ADP-ribosylation factor is a small eukaryotic GTPase that regulates membrane traffic. The site addressed here comprised several of its β-strands, the adjoining loops and a neighboring helical segment, and the starting binder was a helical miniprotein of 94 residues.

Target sequence: MGGFQSVFKRLFSKKEMRILMVGLDAAGKTTILYKLKLGEIVTTIPTIGFNVETVEYKNINFTVWDVGGQDKIRPLWRHYFQNTQGLIFVVDSNDRDRAAEARDELHRMLNEDELRDAVLLIFANKQDLPNAMSAADITDKLGLHSLRQRNWYIQATCATSGEGLYEGLDWLSNQLAKKG

Starting binder sequence: EKTLVEQFKEVLKEFKEENPGDPNIDKLVKIGNKAMDKLEKAPSKKEMRKVVRQFEKDVEKLVNKLNEDDKELVKGYASVIIVYLMDIIQERSQ

The predicted pose of the binder on its target:
Amino acid sequence: MGGFQSVFKRLFSKKEMRILMVGLDAAGKTTILYKLKLGEIVTTIPTIGFNVETVEYKNINFTVWDVGGQDKIRPLWRHYFQNTQGLIFVVDSNDRDRAAEARDELHRMLNEDELRDAVLLIFANKQDLPNAMSAADITDKLGLHSLRQRNWYIQATCATSGEGLYEGLDWLSNQLAKKG
Amino acid sequence: EKTLVEQFKEVLKEFKEENPGDPNIDKLVKIGNKAMDKLEKAPSKKEMRKVVRQFEKDVEKLVNKLNEDDKELVKGYASVIIVYLMDIIQERSQ
């Protein structure tokens, strides 16, 4: 078992990969990227100052942006969807007021033809907060059970401590390895 | 079967077609083409990253004098250019 996973991870690590990490502003995407850099060898420094960030982590390019409130540049998002194998959607588990907005943005994005086969990982972030919605609550609020044709998973995370991040990324990596 | 460099050049052409006569997009396309030329000649990943950082600086100079709407638009197009440059760096670096 370990030997096969090691071979799959080596084959996977040689393949060009684009993973999108998206979510509403303040959901914790930048903190997640920072924690990933501290835990591994970093091959590049994040590009800062634009509305979309691209960060290298091993053999993966993460493309990161906020999905709310930038209507003039939405037509450009199609360029980020091409060649994308995985989508990470980060949700603030403590922000009930914007849960419907997050749901609407997620489903709008999943309707894009270029993302039809992309694997979906949800990070239910900020689970350390005492009033945070459970992963089950977020599953319901985001309508994830309606995604019958999508390979998806939800992982509770605390980006500031790093809890849950490797578990979620391990699931994503294994799913991408199965696709080829 | 198009290479990432060929896709990049087509994307810059699309930007001009989507924004005919826009001097800010014309300047951005010129900056993007300059960055690609330098990237193709860069001898190492370190030098390729310097090309991306220089591109960012050139874009900052372009947008600093623009109103907020034009700035947002140019930055949006510039972000696509950066994504392609980073993809090309990844491909060339194995």

Binder helix 4 lay across target F50, V52, L76, H79 and Y80, supported by helices 1 and 3. Each step mutated the incumbent, the best design up to that point. Nothing was measured: all structures and binding effects were computed, and are at best plausible estimates.

## Step 1: Q90F

Binder Q90, on helix 4, rested against target N59 and hydrogen-bonded to its backbone. Q90F was predicted to bind better and became the incumbent. The ring contacted target E16, E56, N59, I60 and N61, and this broader packing probably outweighed the loss of hydrogen bonds here and at binder M86.

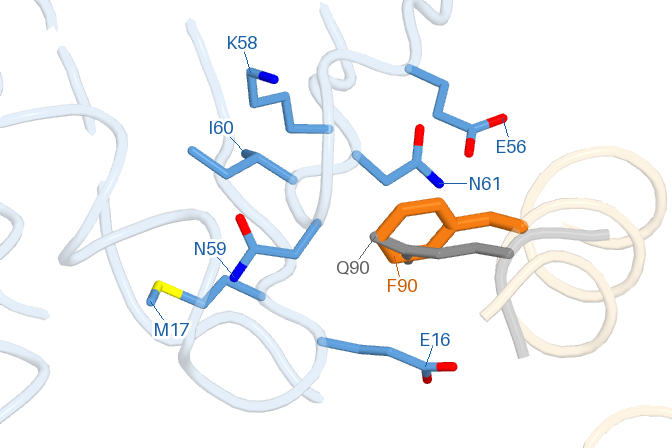
Q90F beside target E16, E56 and N59 to N61, with the old side chain gray, the new one orange and target residues blue. Only one of the repeated predictions is pictured each time, with dashes for its possible hydrogen bonds; only those that persist from model to model count as bonds in the text.

## Step 2: M86K

Binder M86, a turn earlier on helix 4, lay against target I45 and T54. Predicted binding improved with M86K, which was kept. Lysine retained only the T54 contact, while binder D87 settled against target R18. A flexible chain with a charged tip may suit this partly polar surface.

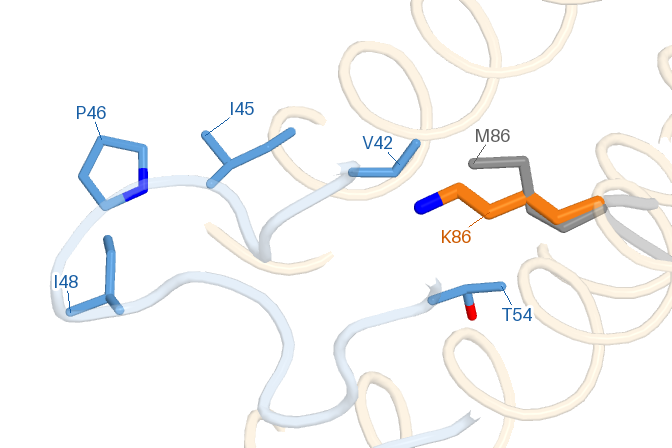
M86K with target I45 and T54.

## Step 3: K45R/R49D

On binder helix 3, K45 formed a salt bridge with target E56, whereas R49 had no persistent partner in the incumbent. K45R/R49D left predicted binding essentially unchanged and was not adopted. R45 preserved the bridge and D49 remained unengaged, consistent with an equivalent interface.

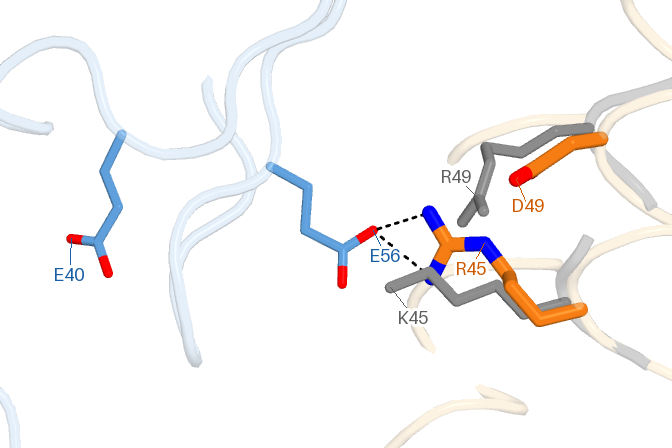
K45R/R49D with target E40 and E56.

## Step 4: Y84H

Binder Y84, on helix 4, only grazed target H79. Y84H scored below the incumbent and was discarded. Histidine made similarly marginal contact with target H79 and Q82, so the contacts offered no clear explanation.

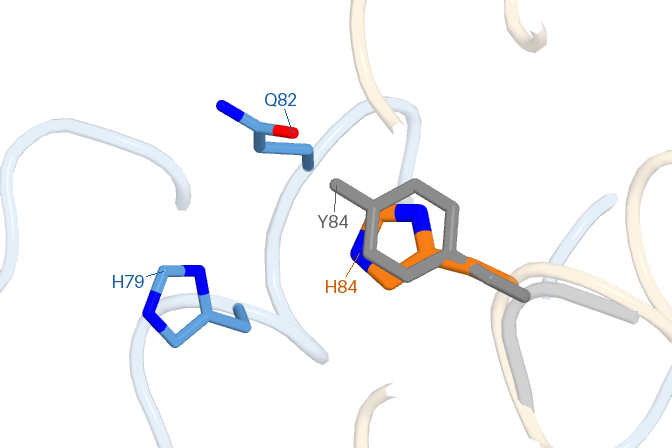
Y84H with target H79 and Q82.

## Step 5: F90Y

Binder F90 occupied the patch formed by target E16, E56 and N59 to N61. Predicted binding was much weaker with F90Y, so phenylalanine stayed. Tyrosine merely brushed target E56 and N61, and binder V83 and D87 lost packing against target T63 and R18, respectively. The added hydroxyl may not have fitted, disturbing the neighboring turns of the helix.

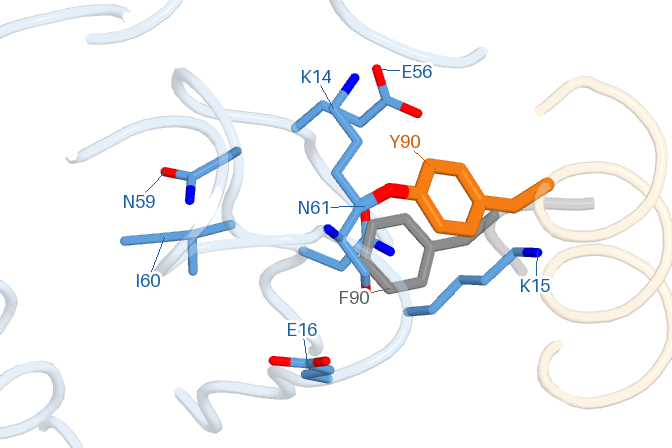
F90Y with target E16, E56 and N59 to N61.

## Step 6: D87S

Binder D87, on helix 4, lay against target R18 and formed a salt bridge with it. D87S scored about level with the incumbent and was not retained. Serine made only glancing contact with target R18 and N61, while binder S93 gained a hydrogen bond to target E56. Either the bridge contributed little or the new bond compensated.

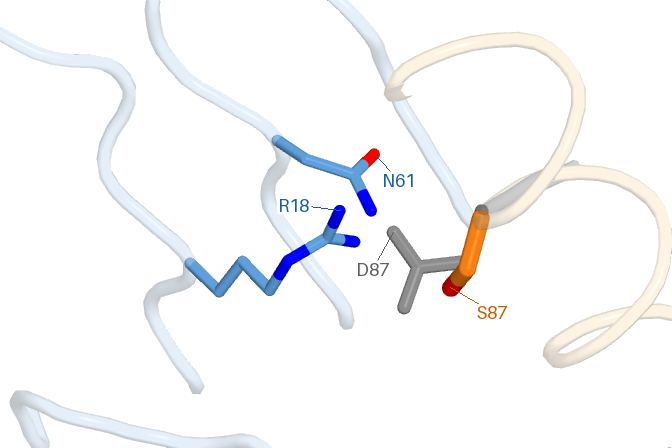
D87S with target R18 and N61.

## Step 7: D87N

D87N replaced the same partner of target R18 with a neutral side chain of similar size. The calculation showed no clear preference, and aspartate remained. Asparagine hydrogen-bonded to target N61, and binder V80 gained a backbone hydrogen bond to target Y80. Together with D87S, this suggested that the charge at position 87 was dispensable.

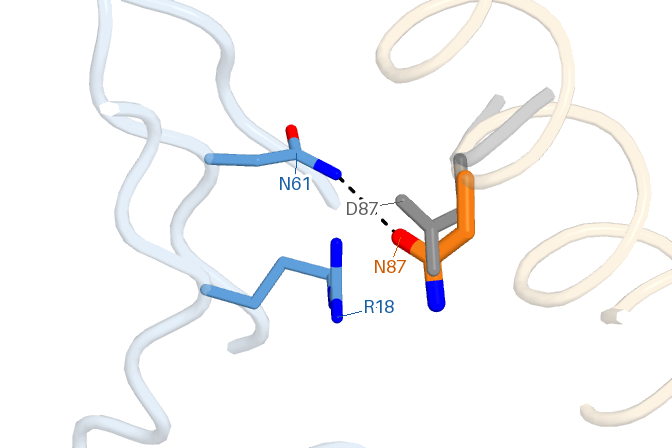
D87N with target R18 and N61.

## Step 8: K86F

Binder K86 rested on T54 in a target strand. K86F was strongly disfavored by the calculation and was dropped. Phenylalanine also contacted T54, leaving the large effect unexplained by contacts alone. A rigid, bulky ring may fit here less readily than flexible lysine or methionine.

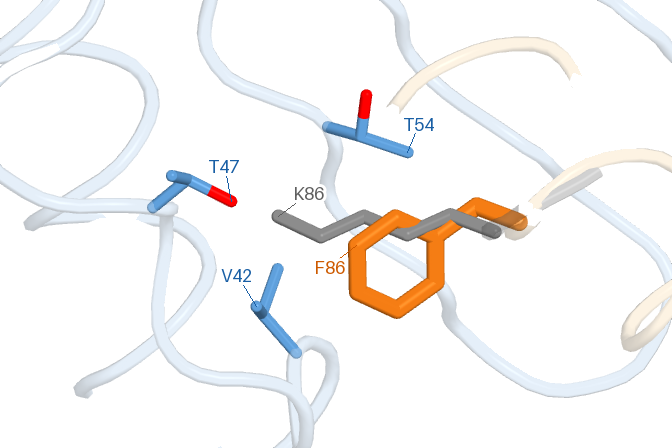
K86F with target V42, T47 and T54.

## Step 9: F15E/K75L

Binder F15, on helix 1, contacted target H79, and binder K75, on helix 4, lay along target F50. F15E/K75L scored far below the incumbent and was rejected. The binder could not be placed reliably on the target, so no new contacts could be assigned. Replacing an aromatic ring with a charge may have disrupted packing, but the effects of the two mutations could not be separated.

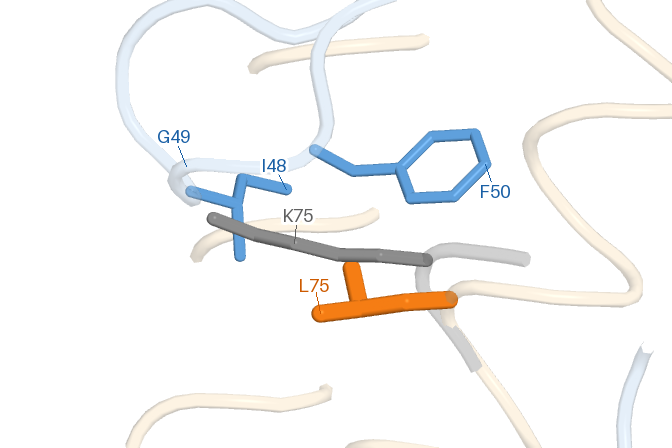
K75L with target I48, G49 and F50.

## Step 10: Q7N/V83F

Binder Q7, on helix 1, skimmed target Q82 and N83, while binder V83, on helix 4, sat among target V52, T63 and Y80. The calculation favored Q7N/V83F, and both mutations were carried forward.

N7 had no lasting contact, and F83 lay against target T63 and Y80. Binder V80 gained packing with target L76 and a backbone hydrogen bond to target Y80, and binder Y84 hydrogen-bonded to target H79, although binder D87 lost its packing against target R18. The larger side chain at position 83 plausibly seated helix 4 better, but neither mutation was tested alone.

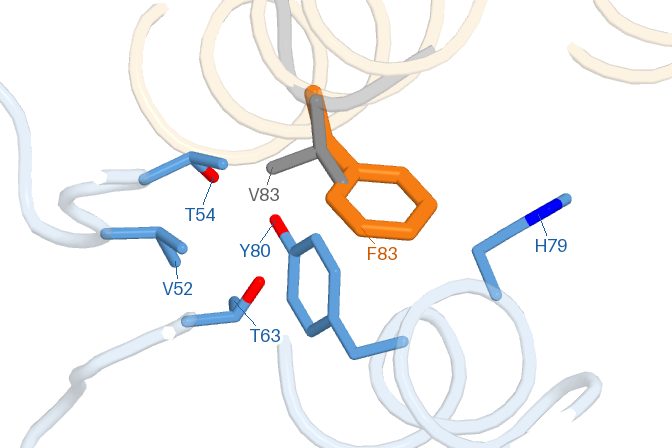
V83F with target V52, T63 and Y80.

## Step 11: K86R

In the incumbent, binder K86 both contacted target T54 and hydrogen-bonded to its backbone. K86R reduced predicted binding and was set aside. Arginine lay against target V42 instead, binder E56 and V59 shifted from target F50 to I48, and binder S79 lost its hydrogen bond to target N51. Positive charge alone thus seemed insufficient, and lysine's reach and compact tip probably mattered.

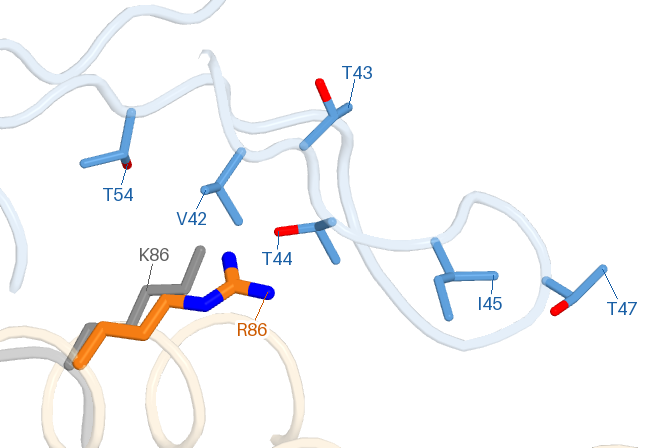
K86R with target V42 and T54.

## Step 12: K45R

K45R, now made alone, altered the binder's salt-bridge partner for target E56. Predicted binding was about the same, and the incumbent stood. Arginine formed the same bridge, suggesting that either basic residue could serve.

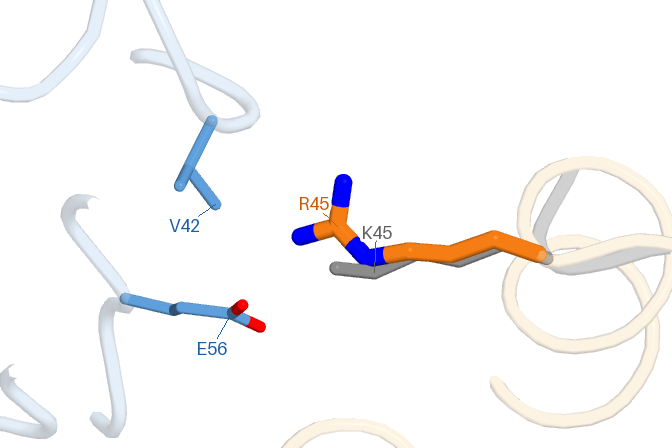
K45R with target V42 and E56.

## Step 13: E18W/K45Y

Binder E18, on helix 1, formed a salt bridge with target R78, as binder K45 did with target E56. E18W/K45Y was predicted to bind worse and was not kept. Both bridges disappeared: W18 leaned on target P75, and Y45 found no stable partner. Lost charge pairing was a likely cause, although each mutation's share was unresolved.

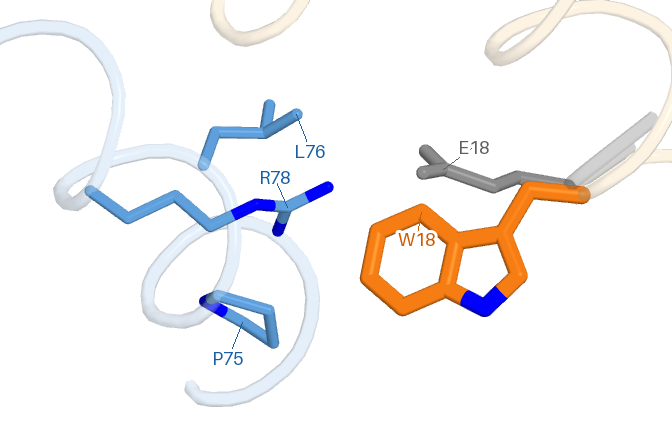
E18W with target P75, L76 and R78.

## Step 14: E18D

E18D shortened the binder side chain that paired with target R78 while preserving its charge. It scored on a par with the incumbent and was not adopted. D18 no longer held any steady contact, which implied that this bridge was expendable and that its loss alone was unlikely to explain step 13.

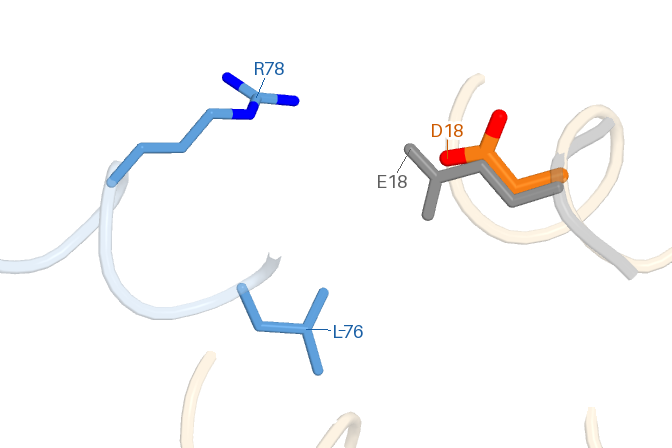
E18D with target L76 and R78.

## Step 15: E56Q

The binder's own E56, on helix 3, lay against target F50. With E56Q, predicted binding was weaker, and glutamate was retained. Glutamine hydrogen-bonded to the backbone of target T43 and T44, and binder K75, S79 and I82 gained contacts with target T44 or I45. Meanwhile, binder K45, V59 and S79 lost their respective links to target E56, F50 and N51. The amide, which unlike a carboxylate can donate hydrogen bonds, may have encouraged a less favorable arrangement.

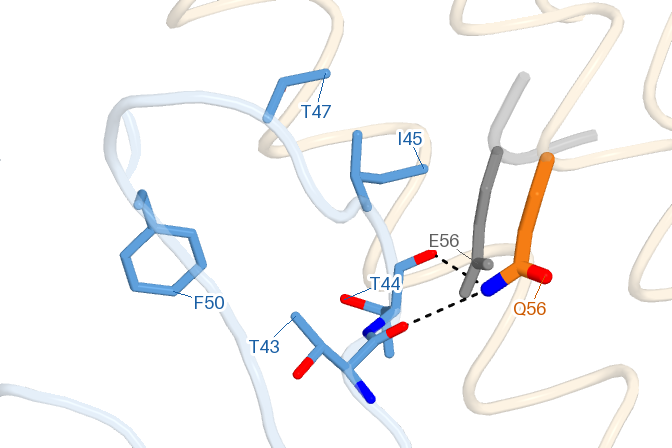
Binder E56Q with target T43, T44 and F50.

## Step 16: I82L

Binder I82, on helix 4, also contacted target F50. I82L made no appreciable difference to predicted binding, so isoleucine stayed. Leucine maintained the contact, while binder F15 and F55 reached target L76 and F50, respectively. Either aliphatic shape appeared adequate against the aromatic ring.

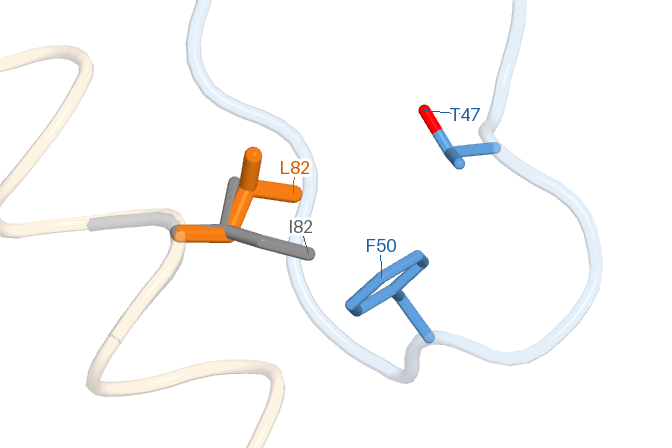
I82L with target T47 and F50.

## Step 17: E14S

Binder E14, on helix 1, formed a salt bridge with target R78. The calculation disfavored E14S, and it was discarded. The short, neutral serine made no persistent target contact. Given the tolerance of E18D, E14 was probably the more important partner for R78.

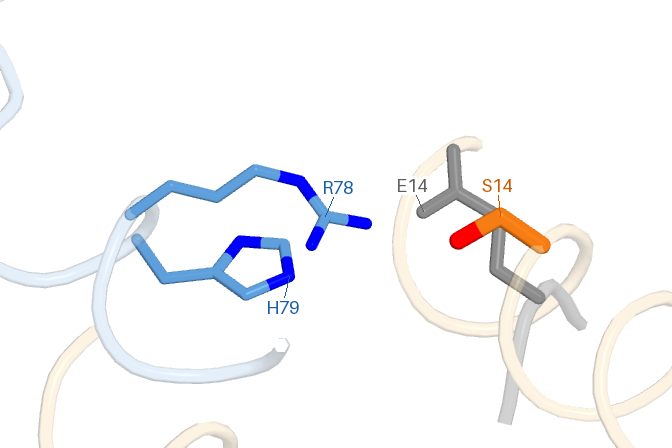
E14S with target R78 and H79.

## Final design and target preferences

The best design emerged from step 10 and carried Q7N/V83F/M86K/Q90F. It was predicted to bind far better than the starting binder, and its interface was modelled with confidence.

Final binder sequence: EKTLVENFKEVLKEFKEENPGDPNIDKLVKIGNKAMDKLEKAPSKKEMRKVVRQFEKDVEKLVNKLNEDDKELVKGYASVIIFYLKDIIFERSQ

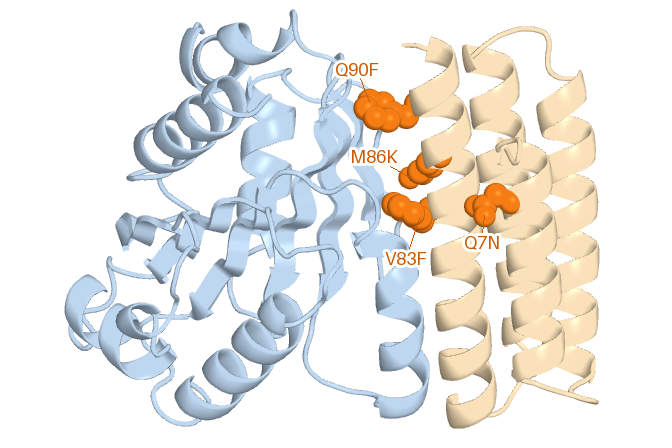
The final complex, with the target pale blue, the binder pale orange and side chains that differ from the start shown as orange spheres.

The predictions favored an interface carried by hydrophobic side chains on binder helix 4. Phenylalanine suited position 90, against the target surface around N59 to N61. It probably also suited position 83, against target T63 and Y80, although that gain came jointly with Q7N. Binder V80 covered target L76, H79 and Y80, while binder E56, V59, K75, A78 and an isoleucine or leucine at 82 surrounded target F50.

Among the binder's polar positions, the calculation preferred lysine at 86 for target T54, glutamate at 14 for target R78, glutamate at 56 and tyrosine at 84. It accepted either lysine or arginine at 45 opposite target E56, a shorter acid at 18, and small neutral polar residues at 87.

The changes predicted to be most damaging were tyrosine at 90, phenylalanine at 86 and the F15E/K75L pair. The predictions also argued against Y84H, E14S and E18W/K45Y, and against the seemingly conservative K86R and E56Q, both of which drew helix 3 contacts away from target F50.